Side-chain replacements in an antibody Fv directed at cytochrome c556

The target, cytochrome c556 from Gammaproteobacteria: MHHLSRSGLSLLLVFLLGWLPIQAQAEMSARDVDLRIDTFDEIDRLFKALRFKVVNQRSTDRQGAMVYSSELVRLGYRLPDLFDHPSPREMFPQSRARPEIWNRKDRYDFLMDEFLDNLEKIHEDLSAGRMSQAGQLIDRTAQGCRRCHNTFRYR

The starting Fv, with its heavy chain (HC) and light chain (LC) each numbered sequentially: VH: EVQLVESGGGLVQPGRSLRLSCTASGFTFSFFRMDWVRQAPGKGLEWVAEININDDIVHTEYAESVKGRFTISRDDSKSIVYLQMNSLRTEDTALYYCTRGRTPLGNGRRRTPMRVWGKGTTVTVSS VL: DIQMTQSPSSVSASVGDRVTITCRASQSVGLSLNWYQQKPGKAPKLLIYKTKTLRSGVPSRFSGSGSGTDFTLTISSLQPEDFASYFCQQYYNLPLTFGGGTKVEME

The two are predicted to dock like this:
Amino acid sequence: MHHLSRSGLSLLLVFLLGWLPIQAQAEMSARDVDLRIDTFDEIDRLFKALRFKVVNQRSTDRQGAMVYSSELVRLGYRLPDLFDHPSPREMFPQSRARPEIWNRKDRYDFLMDEFLDNLEKIHEDLSAGRMSQAGQLIDRTAQGCRRCHNTFRYR
Amino acid sequence: EVQLVESGGGLVQPGRSLRLSCTASGFTFSFFRMDWVRQAPGKGLEWVAEININDDIVHTEYAESVKGRFTISRDDSKSIVYLQMNSLRTEDTALYYCTRGRTPLGNGRRRTPMRVWGKGTTVTVSS
Amino acid sequence: DIQMTQSPSSVSASVGDRVTITCRASQSVGLSLNWYQQKPGKAPKLLIYKTKTLRSGVPSRFSGSGSGTDFTLTISSLQPEDFASYFCQQYYNLPLTFGGGTKVEME
Repeated sequence: MHHLSRSGLSLLLVFLLGWLPIQAQAEMSARDVDLRIDTFDEIDRLFKALRFKVVNQRSTDRQGAMVYSSELVRLGYRLPDLFDHPSPREMFPQSRARPEIWNRKDRYDFLMDEFLDNLEKIHEDLSAGRMSQAGQLIDRTAQGCRRCHNTFRYR
Repeated sequence: EVQLVESGGGLVQPGRSLRLSCTASGFTFSFFRMDWVRQAPGKGLEWVAEININDDIVHTEYAESVKGRFTISRDDSKSIVYLQMNSLRTEDTALYYCTRGRTPLGNGRRRTPMRVWGKGTTVTVSS
Repeated sequence: DIQMTQSPSSVSASVGDRVTITCRASQSVGLSLNWYQQKPGKAPKLLIYKTKTLRSGVPSRFSGSGSGTDFTLTISSLQPEDFASYFCQQYYNLPLTFGGGTKVEME
């Protein structure tokens, strides 16, 4: 949808030609980076809670575990768009993201896809009552998170 | 195990209707965008329709060739996607696949790949 | 509509051969291109998304490259299970469109 300017006709024409939506899609805002950080913080909190309940406590509370895993899937689906454009710490000091995310984007996207696949499978294992299987996958997912962070995240 | 199983195909005369169903199992259905893709005999793949839920709003999209004749819908309580096909034509003859992709969040402009496919159900429209 | 043109339509090859399949879009799709494999009587299976990102479980002999309008799928050393049809698909704009397919068959 073209936004209408109330300026004169010649300013409208120059304005329309010079700022088409392509550039808006090519940049991240500080608000977008803050959202990314908040999303990861919540994912970390929920994943730790899920792991504690299922792996450490070996809880039989399947429904409580599913609340965590369901929210993890929902939050995880927000992540891919938040890494589409280069936005490392060098551009946004609040971020811990390394430039390697975008220099090796196909590798990063592969690992993100594996993470999301694992979250989906954890939820399904819990839903089907496969608590031991879910616990093993939770541990494997935690290891994957550490490996990804070692490569793509600053201390 | 993740499965998509299509049904409801068959032989029908032009102008008639069919309803296809796609029964999903092994995953939480409400997380996912669902599409129908068809493949005419000896031909390539053609996207037909998609349905997803974003912020409690149902979104549907249709290929121009089927718009106004086909309706995609879903029943999350039964984990079923439907394709109601009205005013069928001979060119609608194809194997119809149900597919699953992740629901895009945010501005809703991005599509995700079709990661899971069913085996398909055959629709033949012939006099 | 963005039309996707694949070439060749078929290729005869032997196990161990390098196979290259091309896909051309009628207008730029950026990096928004997927590759699917379809074996006879089976549904398509996603191999590569976003031009070059391998789906988990896909062997590293598969690779994708390109951007904009010109894209390539390469199988570096063909294996017996790779005899199949391959389809590109753009997901930049609706309608989603597929290439016409490339059948890789045993010589």

All structures and effects on binding described here were the estimates of a structure prediction model, presumably reasonable but never measured.

1. The first step combined HC F31Y, HC R102Y and LC K50N. In the starting Fv, HC F31 lay against target S70, V73, Y77 and H123. HC R102 formed salt bridges with target D113, D117 and E120, hydrogen-bonded to the D113 backbone, and touched Y77 and L116. LC K50 paired with target D109, close to the like charge of K105. Predicted affinity for the target worsened greatly. The variant could not be placed reliably on the target, and the loss could not be assigned to any single replacement. The starting Fv remained the parent sequence.

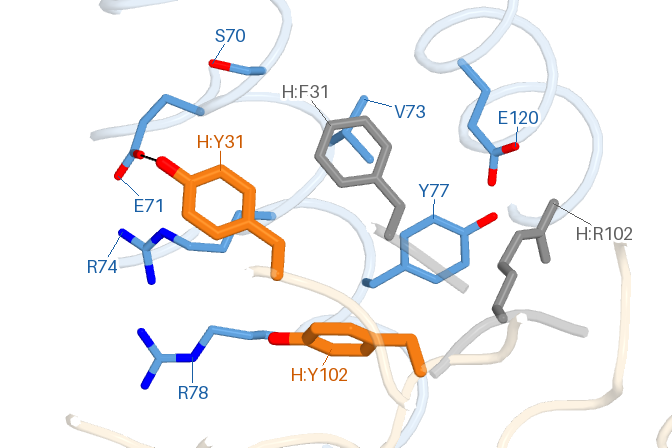
HC R102Y and HC F31Y with target S70, V73, Y77 and E120, showing old side chains in gray, new ones in orange and target residues in blue. In every panel, a dashed line is a polar contact in that particular model; the text counts only contacts that most of the models share.

2. This step brought together HC L105Q and HC G108R in CDR-H3 and LC L31S in CDR-L1. HC L105 had rested on target Y77, while the other two residues had no lasting contact. Under these replacements, modelled binding was improved, and all three entered the parent sequence. HC Q105 kept the contact with target Y77 and added R78. HC R108 lay against target Q25 and hydrogen-bonded to its backbone and to H85, whereas LC S31 remained unengaged. The wider polar reach of CDR-H3 plausibly helped, although no replacement was tested alone.

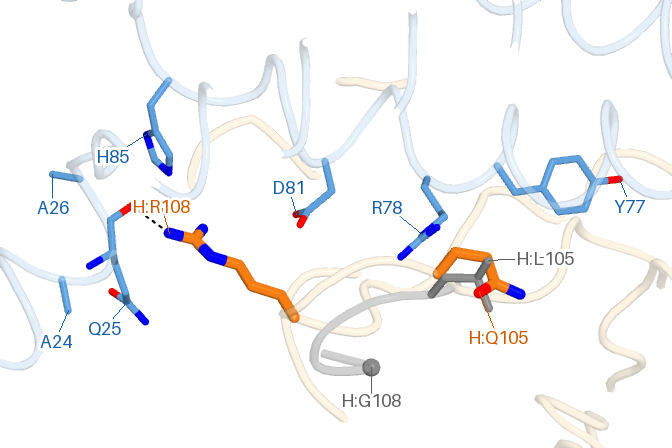
HC L105Q and HC G108R with target Q25, Y77, R78 and H85.

3. HC F31Y was next tried by itself, adding a hydroxyl to the CDR-H1 ring that touched target V73, Y77 and H123. It made for a much worse predicted binder and was dropped. The Fv shifted, and the tyrosine met target R74 instead. Although HC R100 gained a salt bridge to target E120, HC R102 lost its bonds to E120 and the D113 backbone. The site probably could not accommodate the longer, more polar ring in the original orientation.

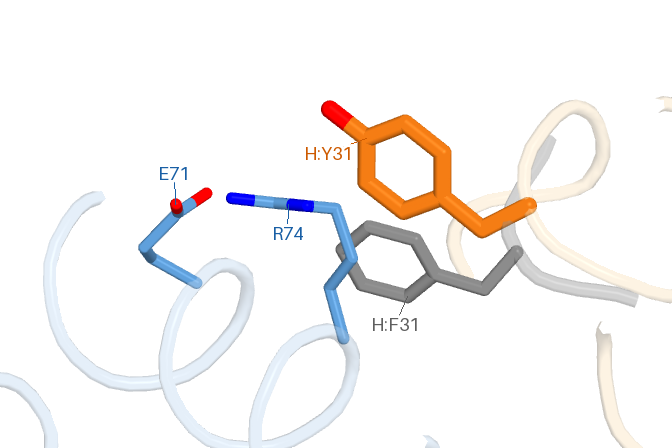
HC F31Y with target E71 and R74, the parent superimposed on the variant's pose.

4. LC Y49W enlarged a framework residue that lay against target D113. Computed binding deteriorated versus the parent sequence, so tyrosine stayed. The tryptophan touched both D109 and D113 of the target, but the Fv moved, separating HC F31 from target V73 and H123, and HC T28 from H123. The bulkier ring seemed to gain local contact at the expense of CDR-H1.

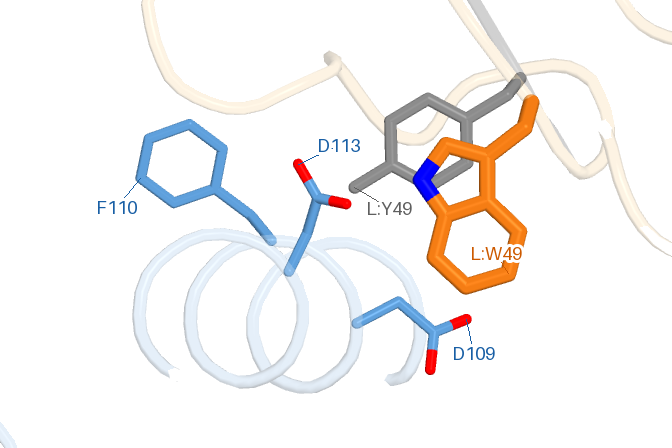
LC Y49W with target D109, F110 and D113.

5. HC R115Y replaced a CDR-H3 arginine that formed a salt bridge with target D113. Compared with the parent sequence, the predicted outcome was a large loss, and the replacement was discarded. No dependable arrangement of the complex emerged, leaving the tyrosine's contacts unknown. A reasonable inference was that this acidic stretch of target helix needed a positive charge opposite it.

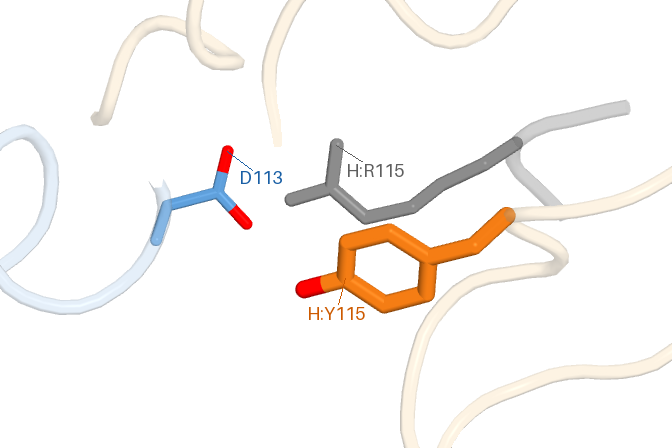
HC R115Y with target D113.

6. HC R102Y, now alone, exchanged the arginine that bridged target D113, D117 and E120 and leaned on Y77 and L116. The Fv bearing it was expected to engage the target far less tightly than the parent sequence, which was retained. Again the model settled on no trustworthy placement. Those acidic residues lined successive turns of a helix, where a neutral ring presumably could not stand in for a charged group with several hydrogen-bond donors.

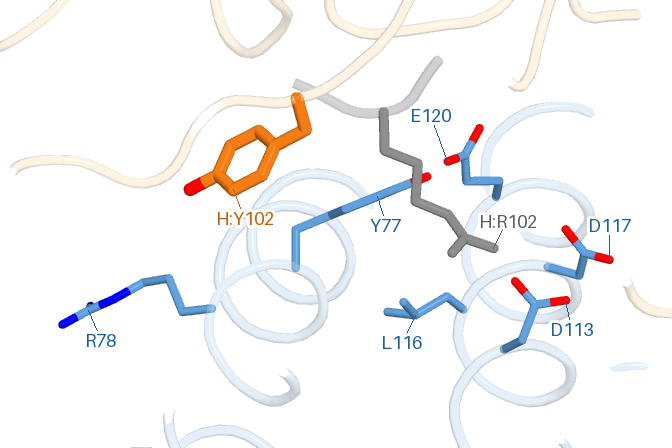
HC R102Y with target Y77, D113, L116, D117 and E120.

7. HC R115K put a different positive side chain in place of the arginine paired with target D113. Predicted affinity improved greatly, and the replacement joined the parent sequence. The lysine kept the salt bridge to target D113 and added another to D117. Taken with step 5, this suggested that charge was needed here, and that a compact ammonium group fitted between the carboxylates better than a broad guanidinium.

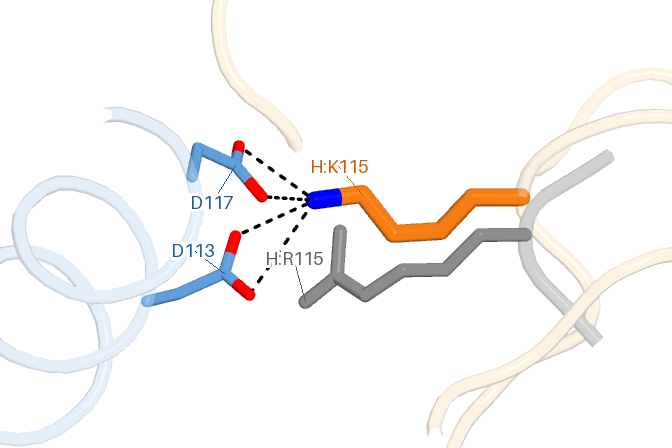
HC R115K with target D113 and D117.

8. HC R109L replaced a CDR-H3 arginine that only grazed target D81. Modelled binding under this replacement was impaired, and arginine was kept. The leucine found no stable partner. Elsewhere, HC R110 gained a salt bridge to target D81, and HC T28 lost its hydrogen bond to target E124. These contacts did not clearly explain the result, though removing a positive charge near an acidic surface may have contributed.

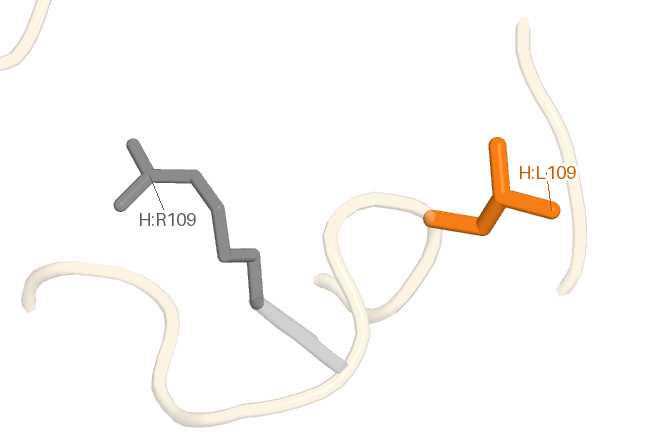
HC R109L, the parent superimposed on the variant's pose, with no target residue near enough to be drawn.

9. HC T28I, HC N107M and LC L54V were made together. HC T28 had touched target H123 and hydrogen-bonded to E124. HC N107 had only brushed target D32 and D81, as LC L54 had target F110. Against the target, the set made for a far worse binder in the prediction and was not carried forward. HC I28 still touched target H123 but lacked the hydroxyl to bond with E124, while HC M107 and LC V54 stayed marginal. The missing hydrogen bond was a possible cause, but it could not be separated from the other changes.

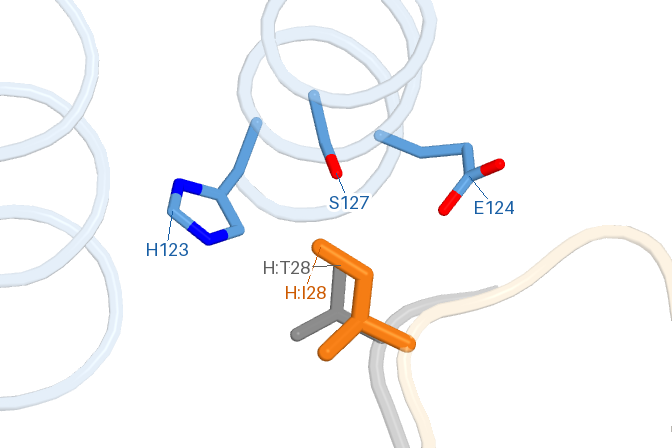
HC T28I with target H123, E124 and S127.

10. HC F31I substituted a β-branched side chain for the ring seated on target S70, V73, Y77 and H123. Predicted binding deteriorated sharply versus the parent sequence, which stood unchanged. The isoleucine touched only target R74, and the Fv was displaced, taking HC T28 away from target H123 and E124, and HC F32 away from target E120. Hydrophobic character alone was apparently insufficient.

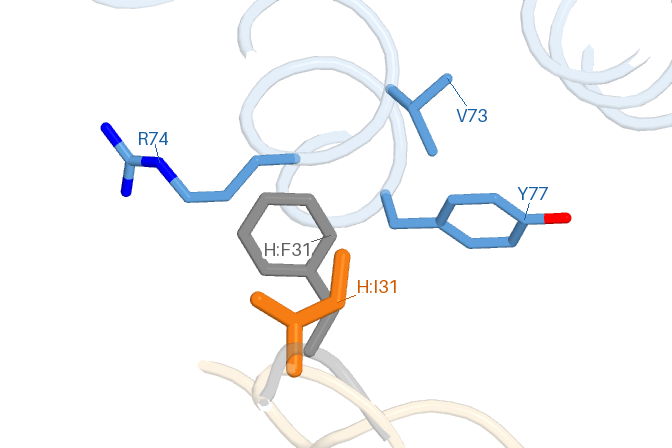
HC F31I with target V73, R74 and Y77, the parent superimposed on the variant's pose.

11. HC F31L placed leucine at the same site among target S70, V73, Y77 and H123. Relative to the parent sequence, the computed outcome was a heavy loss, and phenylalanine stayed. The leucine retained target S70, V73 and H123 and added R74, but no longer reached Y77. HC T28 also traded its hydrogen bond from target E124 to H123. Tyrosine, isoleucine and leucine had each lost contact with target Y77, suggesting that the site suited the particular shape of an unsubstituted phenyl ring.

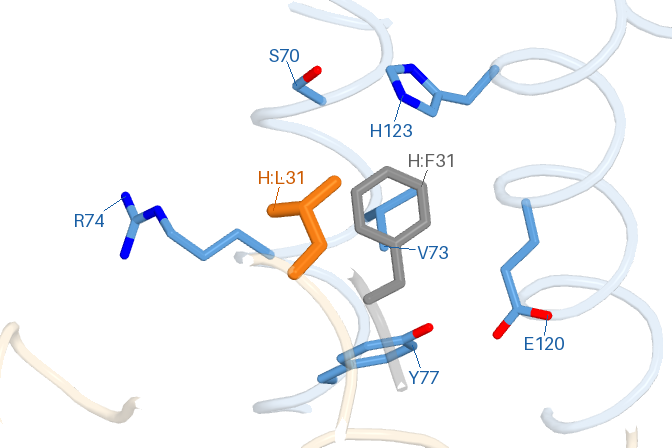
HC F31L with target S70, V73, R74, Y77 and H123.

12. LC K50Y replaced the CDR-L2 lysine that paired with target D109 while lying near K105. The Fv bearing it was predicted to engage the target about as tightly as the parent sequence, and it was not adopted. The tyrosine made only glancing contact with either residue. Losing an attraction and relieving a repulsion may have roughly cancelled.

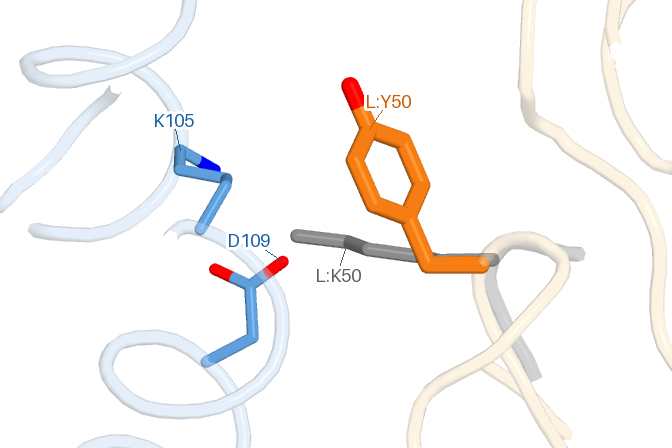
LC K50Y with target K105 and D109.

13. HC N107P altered a CDR-H3 residue that had skimmed target D32 and D81. Computed affinity improved, and proline entered the parent sequence. It nestled against target D81 and L82, while neighboring HC R108 gained a salt bridge to target D32 and a hydrogen bond to the D81 backbone. LC K50 lost its pairing with target D109. Besides supplying nonpolar contact, the proline probably restrained the loop in a shape suited to this surface.

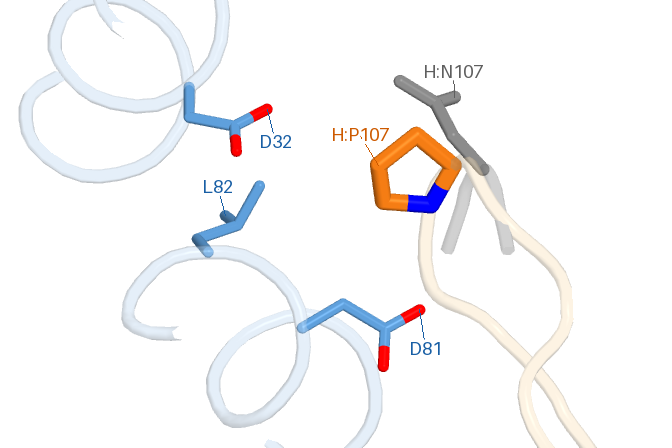
HC N107P with target D32, D81 and L82.

14. HC R108Y exchanged the arginine that now bridged target D32 and D84 and bonded to the D81 backbone. Modelled binding was essentially preserved, and the parent sequence was left as it was. The tyrosine lay against target D32 and D81, hydrogen-bonding to D32 and, through its own backbone, to D81. HC Q105 lost contact with target R78. Packing and hydrogen bonds apparently compensated for the salt bridges here.

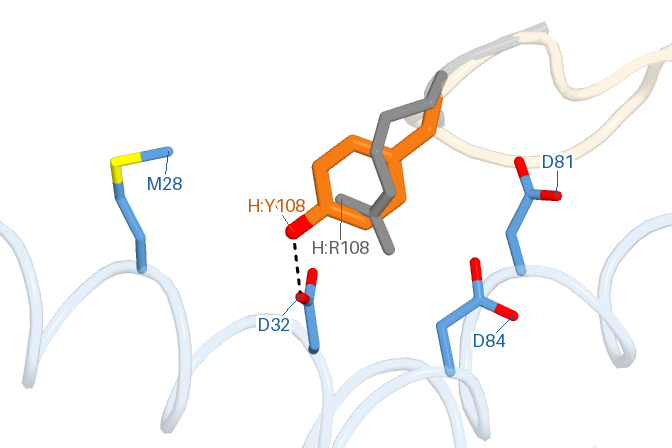
HC R108Y with target M28, D32, D81 and D84.

The best design came from step 13. It carried HC L105Q, N107P, G108R and R115K together with LC L31S, and was predicted to bind far better than the starting Fv, with a confidently modelled interface.

Its sequence: VH: EVQLVESGGGLVQPGRSLRLSCTASGFTFSFFRMDWVRQAPGKGLEWVAEININDDIVHTEYAESVKGRFTISRDDSKSIVYLQMNSLRTEDTALYYCTRGRTPQGPRRRRTPMKVWGKGTTVTVSS VL: DIQMTQSPSSVSASVGDRVTITCRASQSVGSSLNWYQQKPGKAPKLLIYKTKTLRSGVPSRFSGSGSGTDFTLTISSLQPEDFASYFCQQYYNLPLTFGGGTKVEME

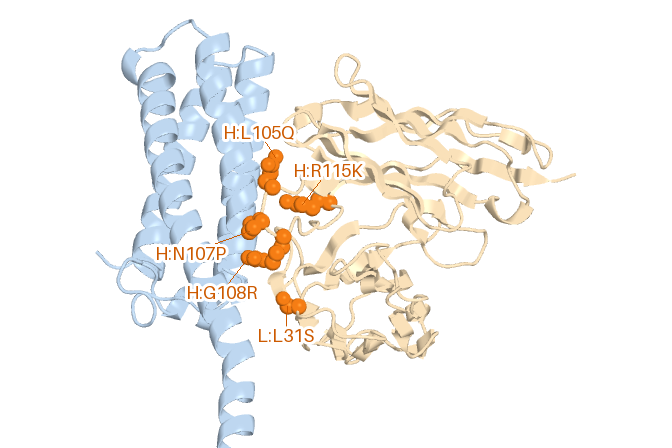
The whole final complex, with the target in pale blue, the Fv in pale orange and side chains that differ from the start as orange spheres.

The predictions favored positive charge facing the target's acidic helix at D113, D117 and E120, supplied by arginine at HC 102 and lysine at HC 115. They also favored phenylalanine at HC 31, against target S70, V73, Y77 and H123, and proline at HC 107, against target D81 and L82. Threonine at HC 28 and glutamine at HC 105 added contacts in the best design, though neither was tested in isolation. HC 108 accepted arginine or tyrosine, and LC 50 lysine or tyrosine, so not every salt bridge was indispensable. The predictions disfavored tyrosine at HC 102 or HC 115, even conservative replacements of HC F31, the added bulk of tryptophan at LC 49, and leucine in place of the peripheral HC R109.